Biochemist: The target is coiled-coil-helix-coiled-coil-helix domain-containing protein 7 from Cimicoidea: MANDSKLTRKERNLRAQLNNEENNPCYKEHVFSLNCLAQNNYNGEVCQNHFANYRTCRTFWHAVIRKRRNEGIEPHLPPLEERQTIKDNFLKKGAL

The starting design is a 70-residue minibinder: MSIEEKLYKEIKKLYEKLKKIEDKNKRYAVLNAFVYEIEEEIFMSPEGEELLKKLDKIVEKLEKKFLKEE

Structure prediction before any mutation:
Amino acid sequence: MANDSKLTRKERNLRAQLNNEENNPCYKEHVFSLNCLAQNNYNGEVCQNHFANYRTCRTFWHAVIRKRRNEGIEPHLPPLEERQTIKDNFLKKGAL
Amino acid sequence: MSIEEKLYKEIKKLYEKLKKIEDKNKRYAVLNAFVYEIEEEIFMSPEGEELLKKLDKIVEKLEKKFLKEE
């Protein structure tokens, strides 16, 4: 029963990464999904739009990271301050 | 083993793990941790964009199955 009250070390590490805005560029979308679940007795069907938004966000940032990696730009995950500008430019242009 | 074969093997393991978890908050945490980890592997493959689309559909099905009030 030791693991029932605690996540594994790997699970705790990943949870910490996801709950950190610096490490998770989709932190707000993650929180929106968690809040929806909490507000709706964990009925995922009600929260599908939030889940889809989170997945779309992850797909976008993976593409950004890949482009930066291929171009030799570090850090591969953009600094926190640059992220809103990158997102806004993409929404205006429809392209990276 | 191909990256696609590894993906489906890992999804089967995830499915069995989710069945054993009753707490839906923990189910969501486990599912998201899995997706984050497997995306890192898929991202680097030549087939990555196609596999990410397949993963997205699979994750949607898992969400519907394991994050409902039942």

Where do they meet?

Structural biologist: The binder's second and third helices lie against a mostly helical site. There the target offers hydrophobic side chains, including Leu14, Leu34, Leu37 and Phe51, and basic ones, including Arg55, Arg58, Arg66 and Arg69. All structures and outcomes here are computational estimates, not measurements.

Biochemist: With Glu39→Ser/Lys64→Tyr, does the binder become less sticky?

Structural biologist: Yes, less sticky by prediction, with no reliable pose. In helix 2, Glu39 forms a salt bridge with the target's Arg58 and a hydrogen bond to its His62; in helix 3, Lys64 rests on the target's Gln48. Short, neutral serine cannot replace that salt bridge, though the tyrosine may also cost something. The starting design remains the incumbent, our best so far.

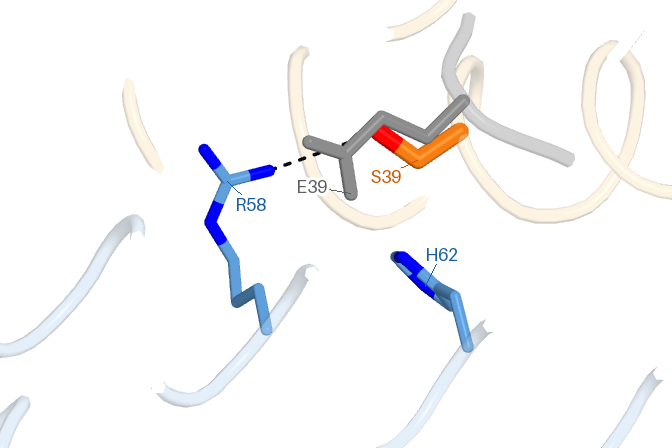
Glu39→Ser near Arg58 and His62, with the old side chain gray, the new one orange and target residues blue. In every panel, a dashed line is a polar contact in that particular model; the text follows the consensus of the predictions, so the two can differ.

Biochemist: Does Lys24→Pro/Asn25→Lys reduce affinity?

Structural biologist: No, predicted affinity increases, and both edits carry forward. These positions begin helix 2 and lie against the target's Tyr42 before and after. Proline often suits a helix's first turn and may steady it, but the contacts show no clear cause.

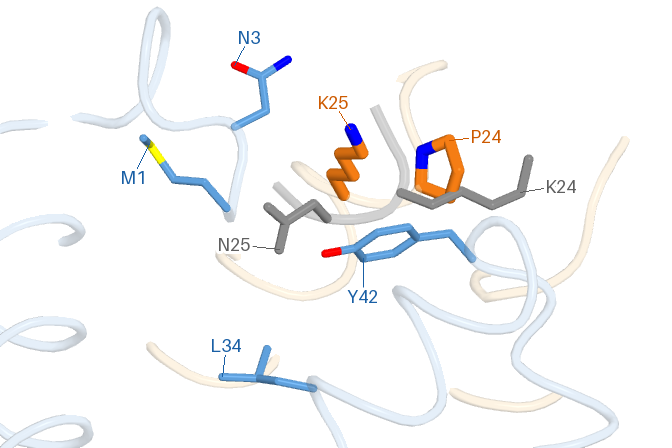
Lys24→Pro/Asn25→Lys with the target's Asn3, Leu34 and Tyr42.

Biochemist: Is Val35→Leu/Lys64→Met a weaker or stronger partner?

Structural biologist: Weaker, the prediction suggests, so the incumbent stays. Either residue at 35 only grazes the target's Arg58, while Met64 gives up most of lysine's contact with its Gln48. A polar side chain may suit that neighbor better.

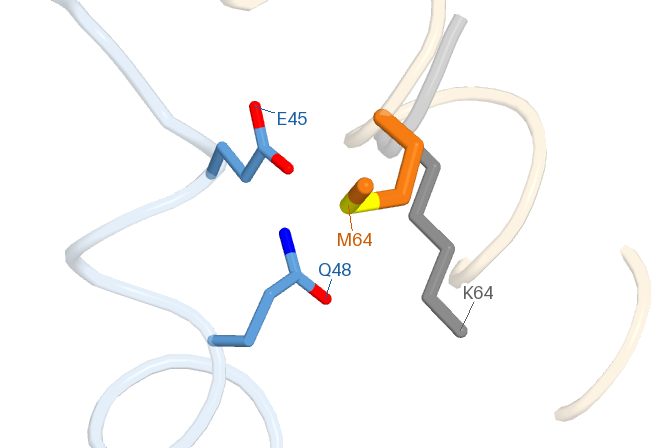
Lys64→Met beside the target's Glu45 and Gln48.

Biochemist: After Asp23→Phe/Pro24→Asn, does binding go down?

Structural biologist: Yes, predicted binding drops sharply, and no dependable pose emerges. Asp23, in the loop before helix 2, hydrogen-bonds to the target's Asn3, which a phenyl ring cannot do. The proline against its Tyr42 goes too, so the start of the helix may be unsettled. We keep neither edit.

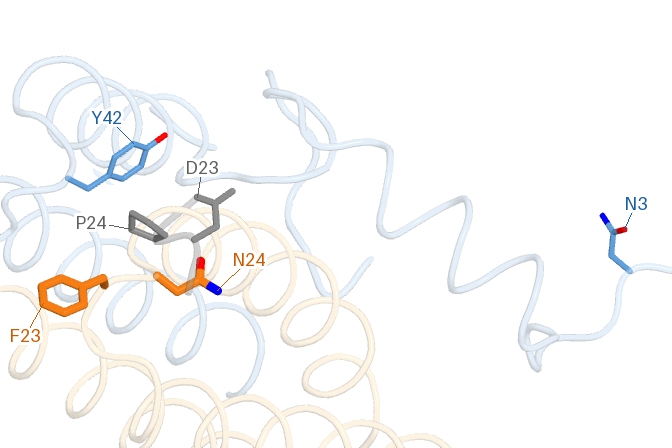
Asp23→Phe/Pro24→Asn near the target's Asn3 and Tyr42.

Biochemist: Does Glu49→Arg/Glu69→Asp make it less sticky?

Structural biologist: Yes, far less sticky in the model, so it is dropped. Glu49, in helix 3, brushes the target's Arg66, where another arginine could be repelled. Glu69, in the tail, hydrogen-bonds to the target's Asn41, which aspartate might not reach. Without a trustworthy pose, both ideas are guesses.

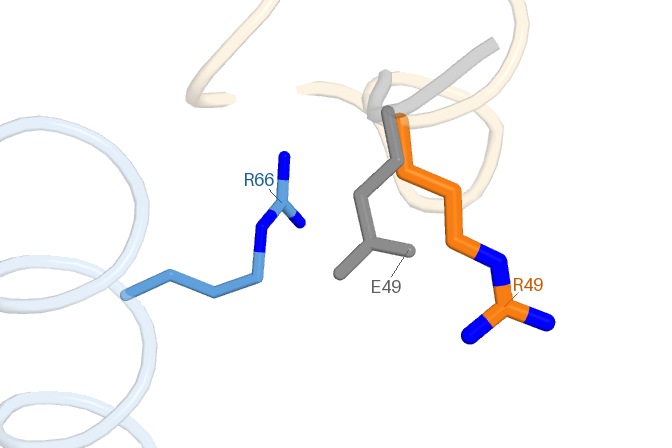
Glu49→Arg laid onto the earlier design's pose, beside the target's Arg66.

Biochemist: Does Gly48→Gln/Glu60→Trp lower affinity?

Structural biologist: Yes, computed affinity falls steeply, the placement becomes uncertain, and the incumbent stands. In helix 3, Gly48 lightly touches the target's Arg66 and Glu60 lies against its Arg55. Both edits add bulk, and tryptophan removes a negative charge beside an arginine; either change could be responsible.

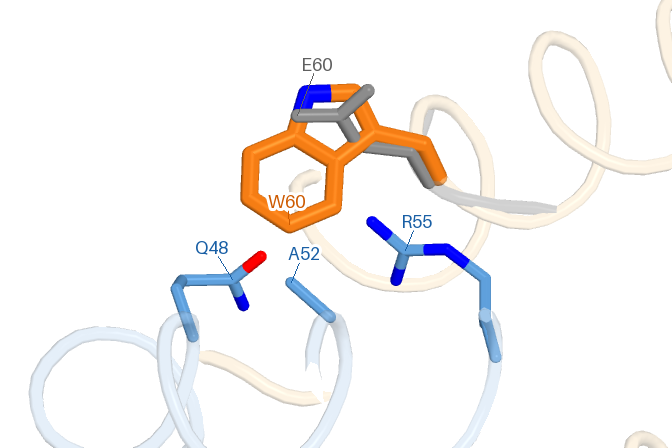
Glu60→Trp laid onto the earlier design's pose, with the target's Gln48, Ala52 and Arg55.

Biochemist: Is Tyr28→Trp/Glu39→Ile weaker or stronger?

Structural biologist: Much weaker, by prediction, with no credible pose, so it is set aside. Tyr28, in helix 2, nestles among the target's His30, Leu34, Leu37 and Phe51, where tryptophan may be too large. Isoleucine, like serine earlier, also removes the charge that pairs with the target's Arg58.

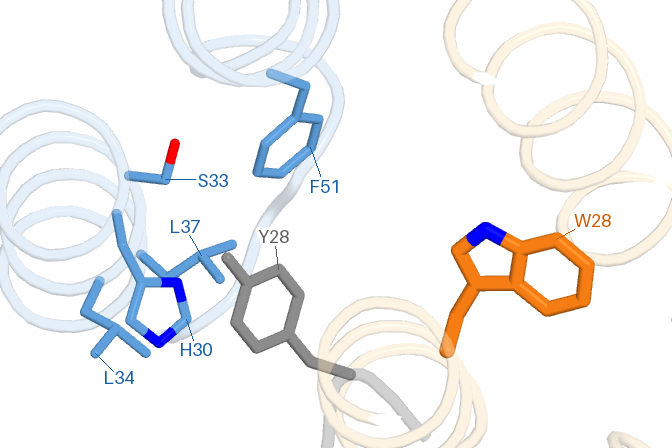
Tyr28→Trp laid onto the earlier design's pose, among the target's His30, Leu34, Leu37 and Phe51.

Biochemist: After Lys25→Ser/Glu49→Ile, does binding fall?

Structural biologist: Yes, modelled binding falls a long way, again without a convincing pose. Serine offers less surface than lysine to the target's Tyr42, and isoleucine removes the acid near its Arg66. That second contact is faint, so the explanation is tentative. The incumbent is unchanged.

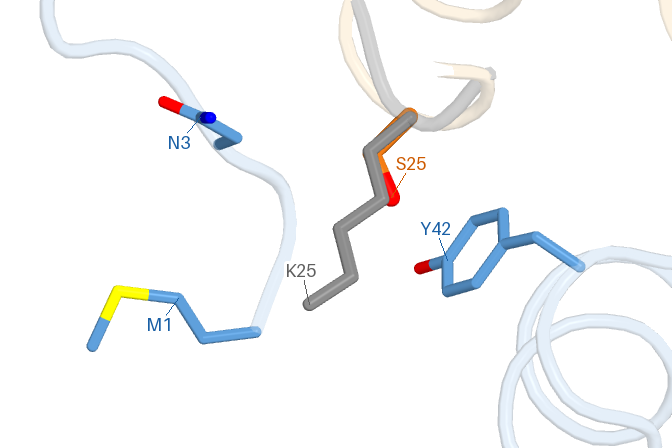
Lys25→Ser laid onto the earlier design's pose, near the target's Met1, Asn3 and Tyr42.

Biochemist: With Leu67→Phe/Glu70→Gln, is the binder less sticky?

Structural biologist: No, it is predicted to be stickier and becomes the incumbent. In the tail, Phe67 keeps the backbone hydrogen bond to the target's Gly44 but loses leucine's packing on its Phe51. Position 70 has no lasting contact either way. The binder's Asn32 takes over from Tyr28 against the target's His30, and Glu69 loses its hydrogen bond. None of this clearly explains the gain.

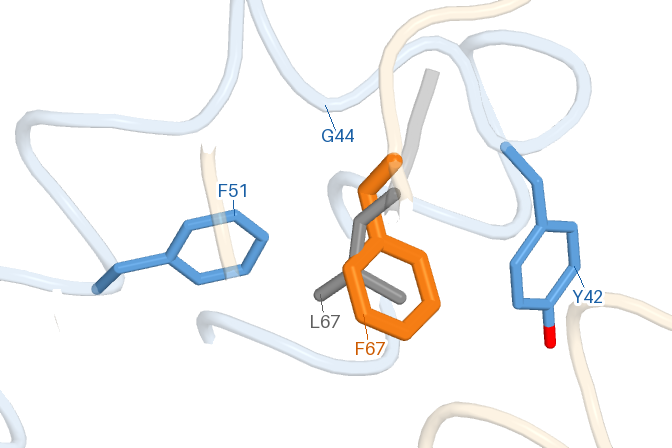
Leu67→Phe with the target's Tyr42, Gly44 and Phe51.

Biochemist: Does Val35→Ala/Glu60→Asp reduce affinity?

Structural biologist: Yes, predicted affinity decreases greatly, so we discard the pair. Yet Asp60 keeps glutamate's salt bridge to the target's Arg55, and Ala35 still skims its Arg58. The binder's Tyr36 loses a hydrogen bond to the target's Gln17 and moves against its Arg58 and His62, while binder Asn32 and Ala33 lose contacts. The shorter side chains may change how helix 2 sits.

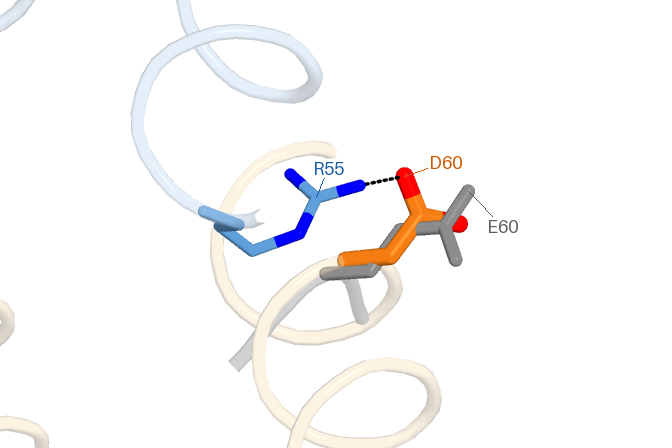
Glu60→Asp beside the target's Arg55.

Biochemist: Is Met44→Lys a weaker or stronger partner?

Structural biologist: Stronger, according to the prediction, and it carries forward. Both side chains, at the end of helix 2, hardly reach the target's Arg69, so local chemistry doesn't explain it. The gains lie elsewhere: binder Tyr28 packs against target Ser33, Asn32 hydrogen-bonds to target His30, and Phe34 replaces Ala33 against target Glu11.

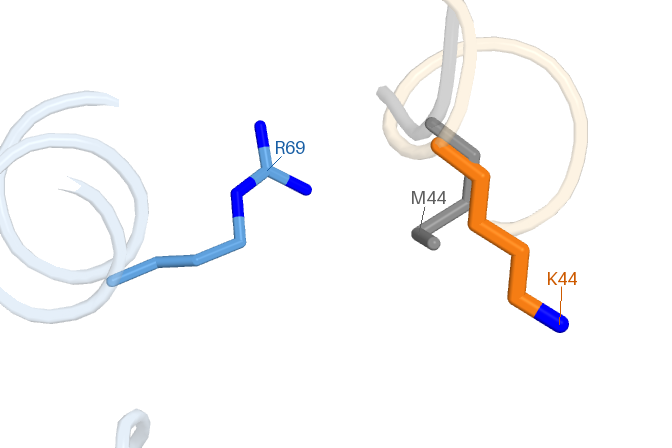
Met44→Lys near the target's Arg69.

Biochemist: After Tyr28→Gln/Glu49→Gln, does binding go down?

Structural biologist: Yes, computed binding goes far down, and the pose is unreliable. Glutamine might mimic tyrosine's hydrogen bond to the target's Ser33, but offers no ring to its Leu34, Leu37 and Phe51. The acid near its Arg66 disappears as well, so the cause is ambiguous. The incumbent holds.

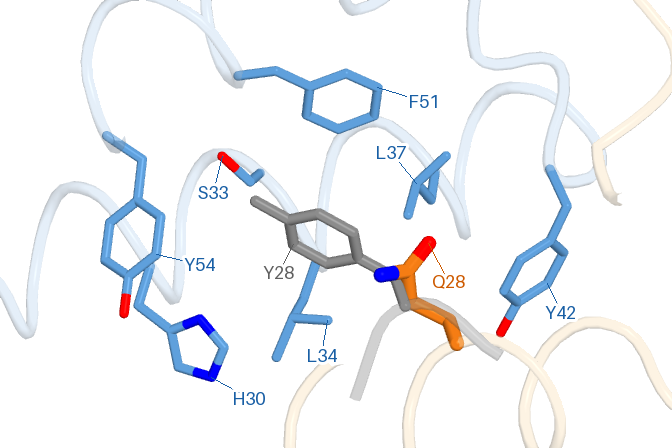
Tyr28→Gln among the target's Ser33, Leu34, Leu37 and Phe51.

Biochemist: Does Tyr28→Phe/Glu69→Lys leave it less sticky?

Structural biologist: No, stickier in the model, and this is the new incumbent. Phe28 loses the hydrogen bond to the target's Ser33, but keeps the hydrophobic packing and adds its His30, suggesting that the ring matters more than the hydroxyl. Lys69 meets the target's Asn43, where glutamate had no stable partner. Elsewhere, binder Lys26 engages target Lys6, while Asn32 and Tyr36 lose hydrogen bonds. The credit can't be divided between the edits.

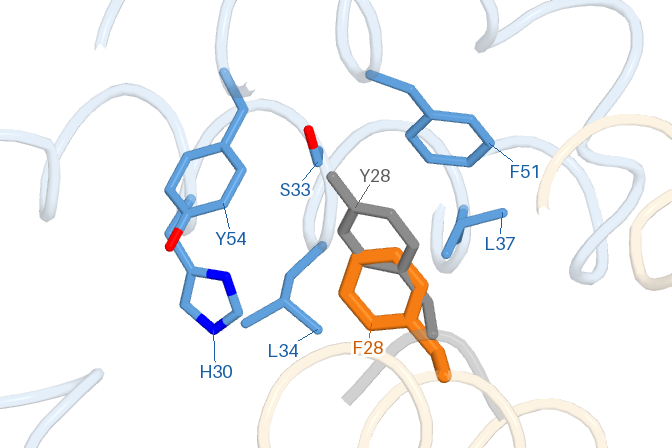
Tyr28→Phe among the target's His30, Leu34, Leu37 and Phe51.

Biochemist: Does Glu60→Lys reduce affinity?

Structural biologist: Yes, predicted affinity decreases, so glutamate stays. Lysine still lies along the target's Arg55, but the salt bridge is gone and like charges now meet. Since this edit comes alone, it is good evidence for a charge preference here.

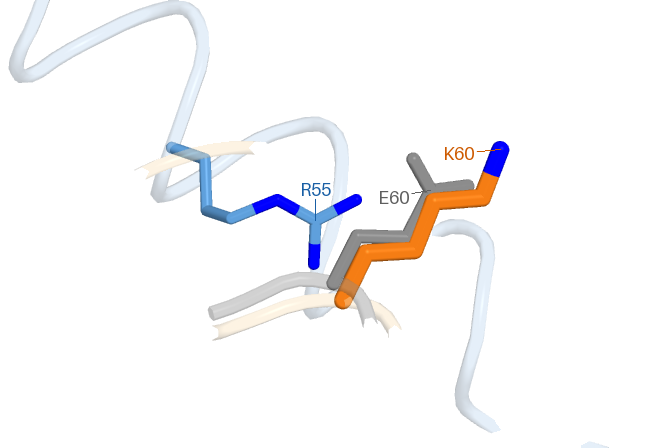
Glu60→Lys beside the target's Arg55.

Biochemist: Is Lys17→Ala/Tyr36→Phe weaker or stronger?

Structural biologist: Far weaker, as modelled, and it goes no further. Ala17, in helix 1, loses lysine's salt bridge to the target's Glu11. Phe36 still touches the target's Leu18 and Arg58, but trades its Gln17 for its Asn24. The binder's Glu60 also loses its salt bridge. The missing charge pairs plausibly matter, though neither edit is isolated.

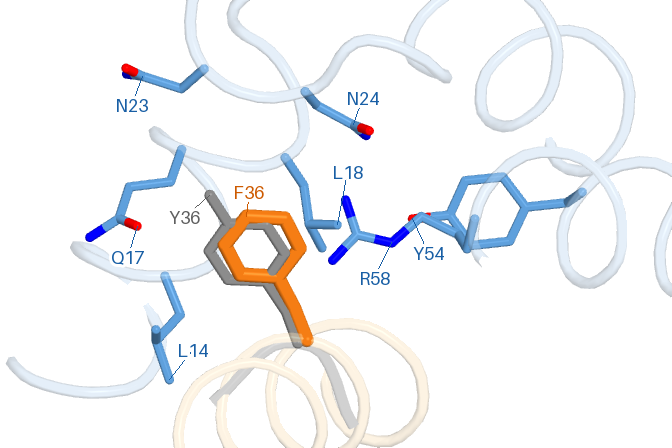
Tyr36→Phe with the target's Gln17, Leu18, Asn24 and Arg58.

Biochemist: After Glu40→Lys/Phe43→Val, does binding drop?

Structural biologist: No, predicted binding rises, and both edits are kept. In helix 2, Lys40 exchanges glutamate's salt bridge to the target's Arg58 for a hydrogen bond to its Gln17. Val43 still packs against the target's His62, Ile65 and Arg66, but leaves its Arg69, and the backbone hydrogen bond shifts from Arg69 to Arg66. The binder's Tyr36 leaves target Arg58 and regains target Leu14 and Gln17. Perhaps the helix settles more comfortably.

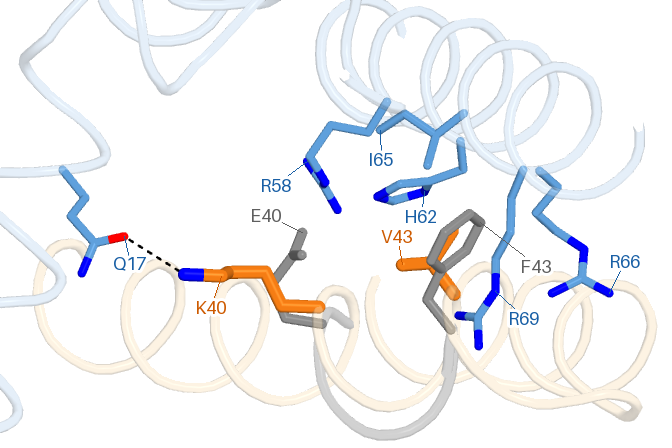
Glu40→Lys/Phe43→Val with the target's Gln17, Arg58, His62, Ile65, Arg66 and Arg69.

Biochemist: Which design comes out best?

Structural biologist: The one from that step, with a confidently modelled interface and far better predicted binding than the start. It carries Lys24→Pro/Asn25→Lys/Tyr28→Phe/Glu40→Lys/Phe43→Val/Met44→Lys/Leu67→Phe/Glu69→Lys/Glu70→Gln.

Its sequence is: MSIEEKLYKEIKKLYEKLKKIEDPKKRFAVLNAFVYEIEKEIVKSPEGEELLKKLDKIVEKLEKKFFKKQ

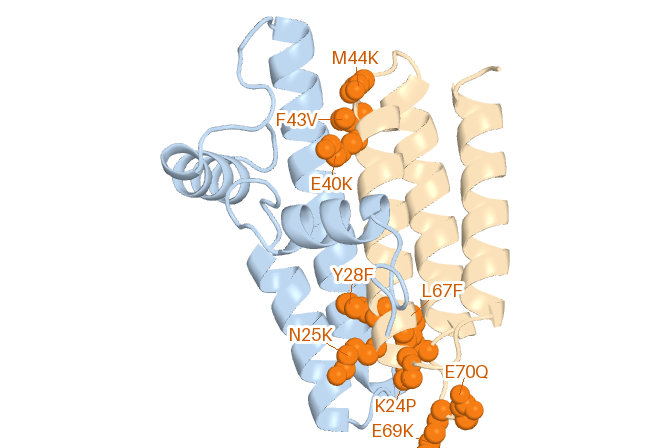
The final complex, with the target pale blue, the binder pale orange and side chains that differ from the start as orange spheres.

Biochemist: So what does this target want from a binder?

Structural biologist: The predictions favor hydrophobic packing along helix 2, supported by matched charges. Binder position 28 suits a six-membered aromatic ring against the target's Leu34, Leu37 and Phe51. Tyr36 covers the target's Leu14 and Leu18 and, with Lys40, hydrogen-bonds to its Gln17. Valine at 43 is enough for the patch around its Ile65. Binder Pro24 and Lys25 meet the target's Tyr42, and the backbone of Phe67 bonds to its Gly44 and Glu45.

For charge, the models favor binder Glu39 at target Arg58, Asp56, Glu60 and Glu63 around target Arg55, Glu37 at target Lys10, and Lys17 at target Glu11, although positions 37, 56 and 63 are never varied.

The clearest thing to avoid is a positive charge at 60. More tentatively, since these edits come in pairs, the predictions disfavor tryptophan or glutamine at 28, losing the acids at 23, 39 or 49, and replacing Lys17, Val35 or Lys64.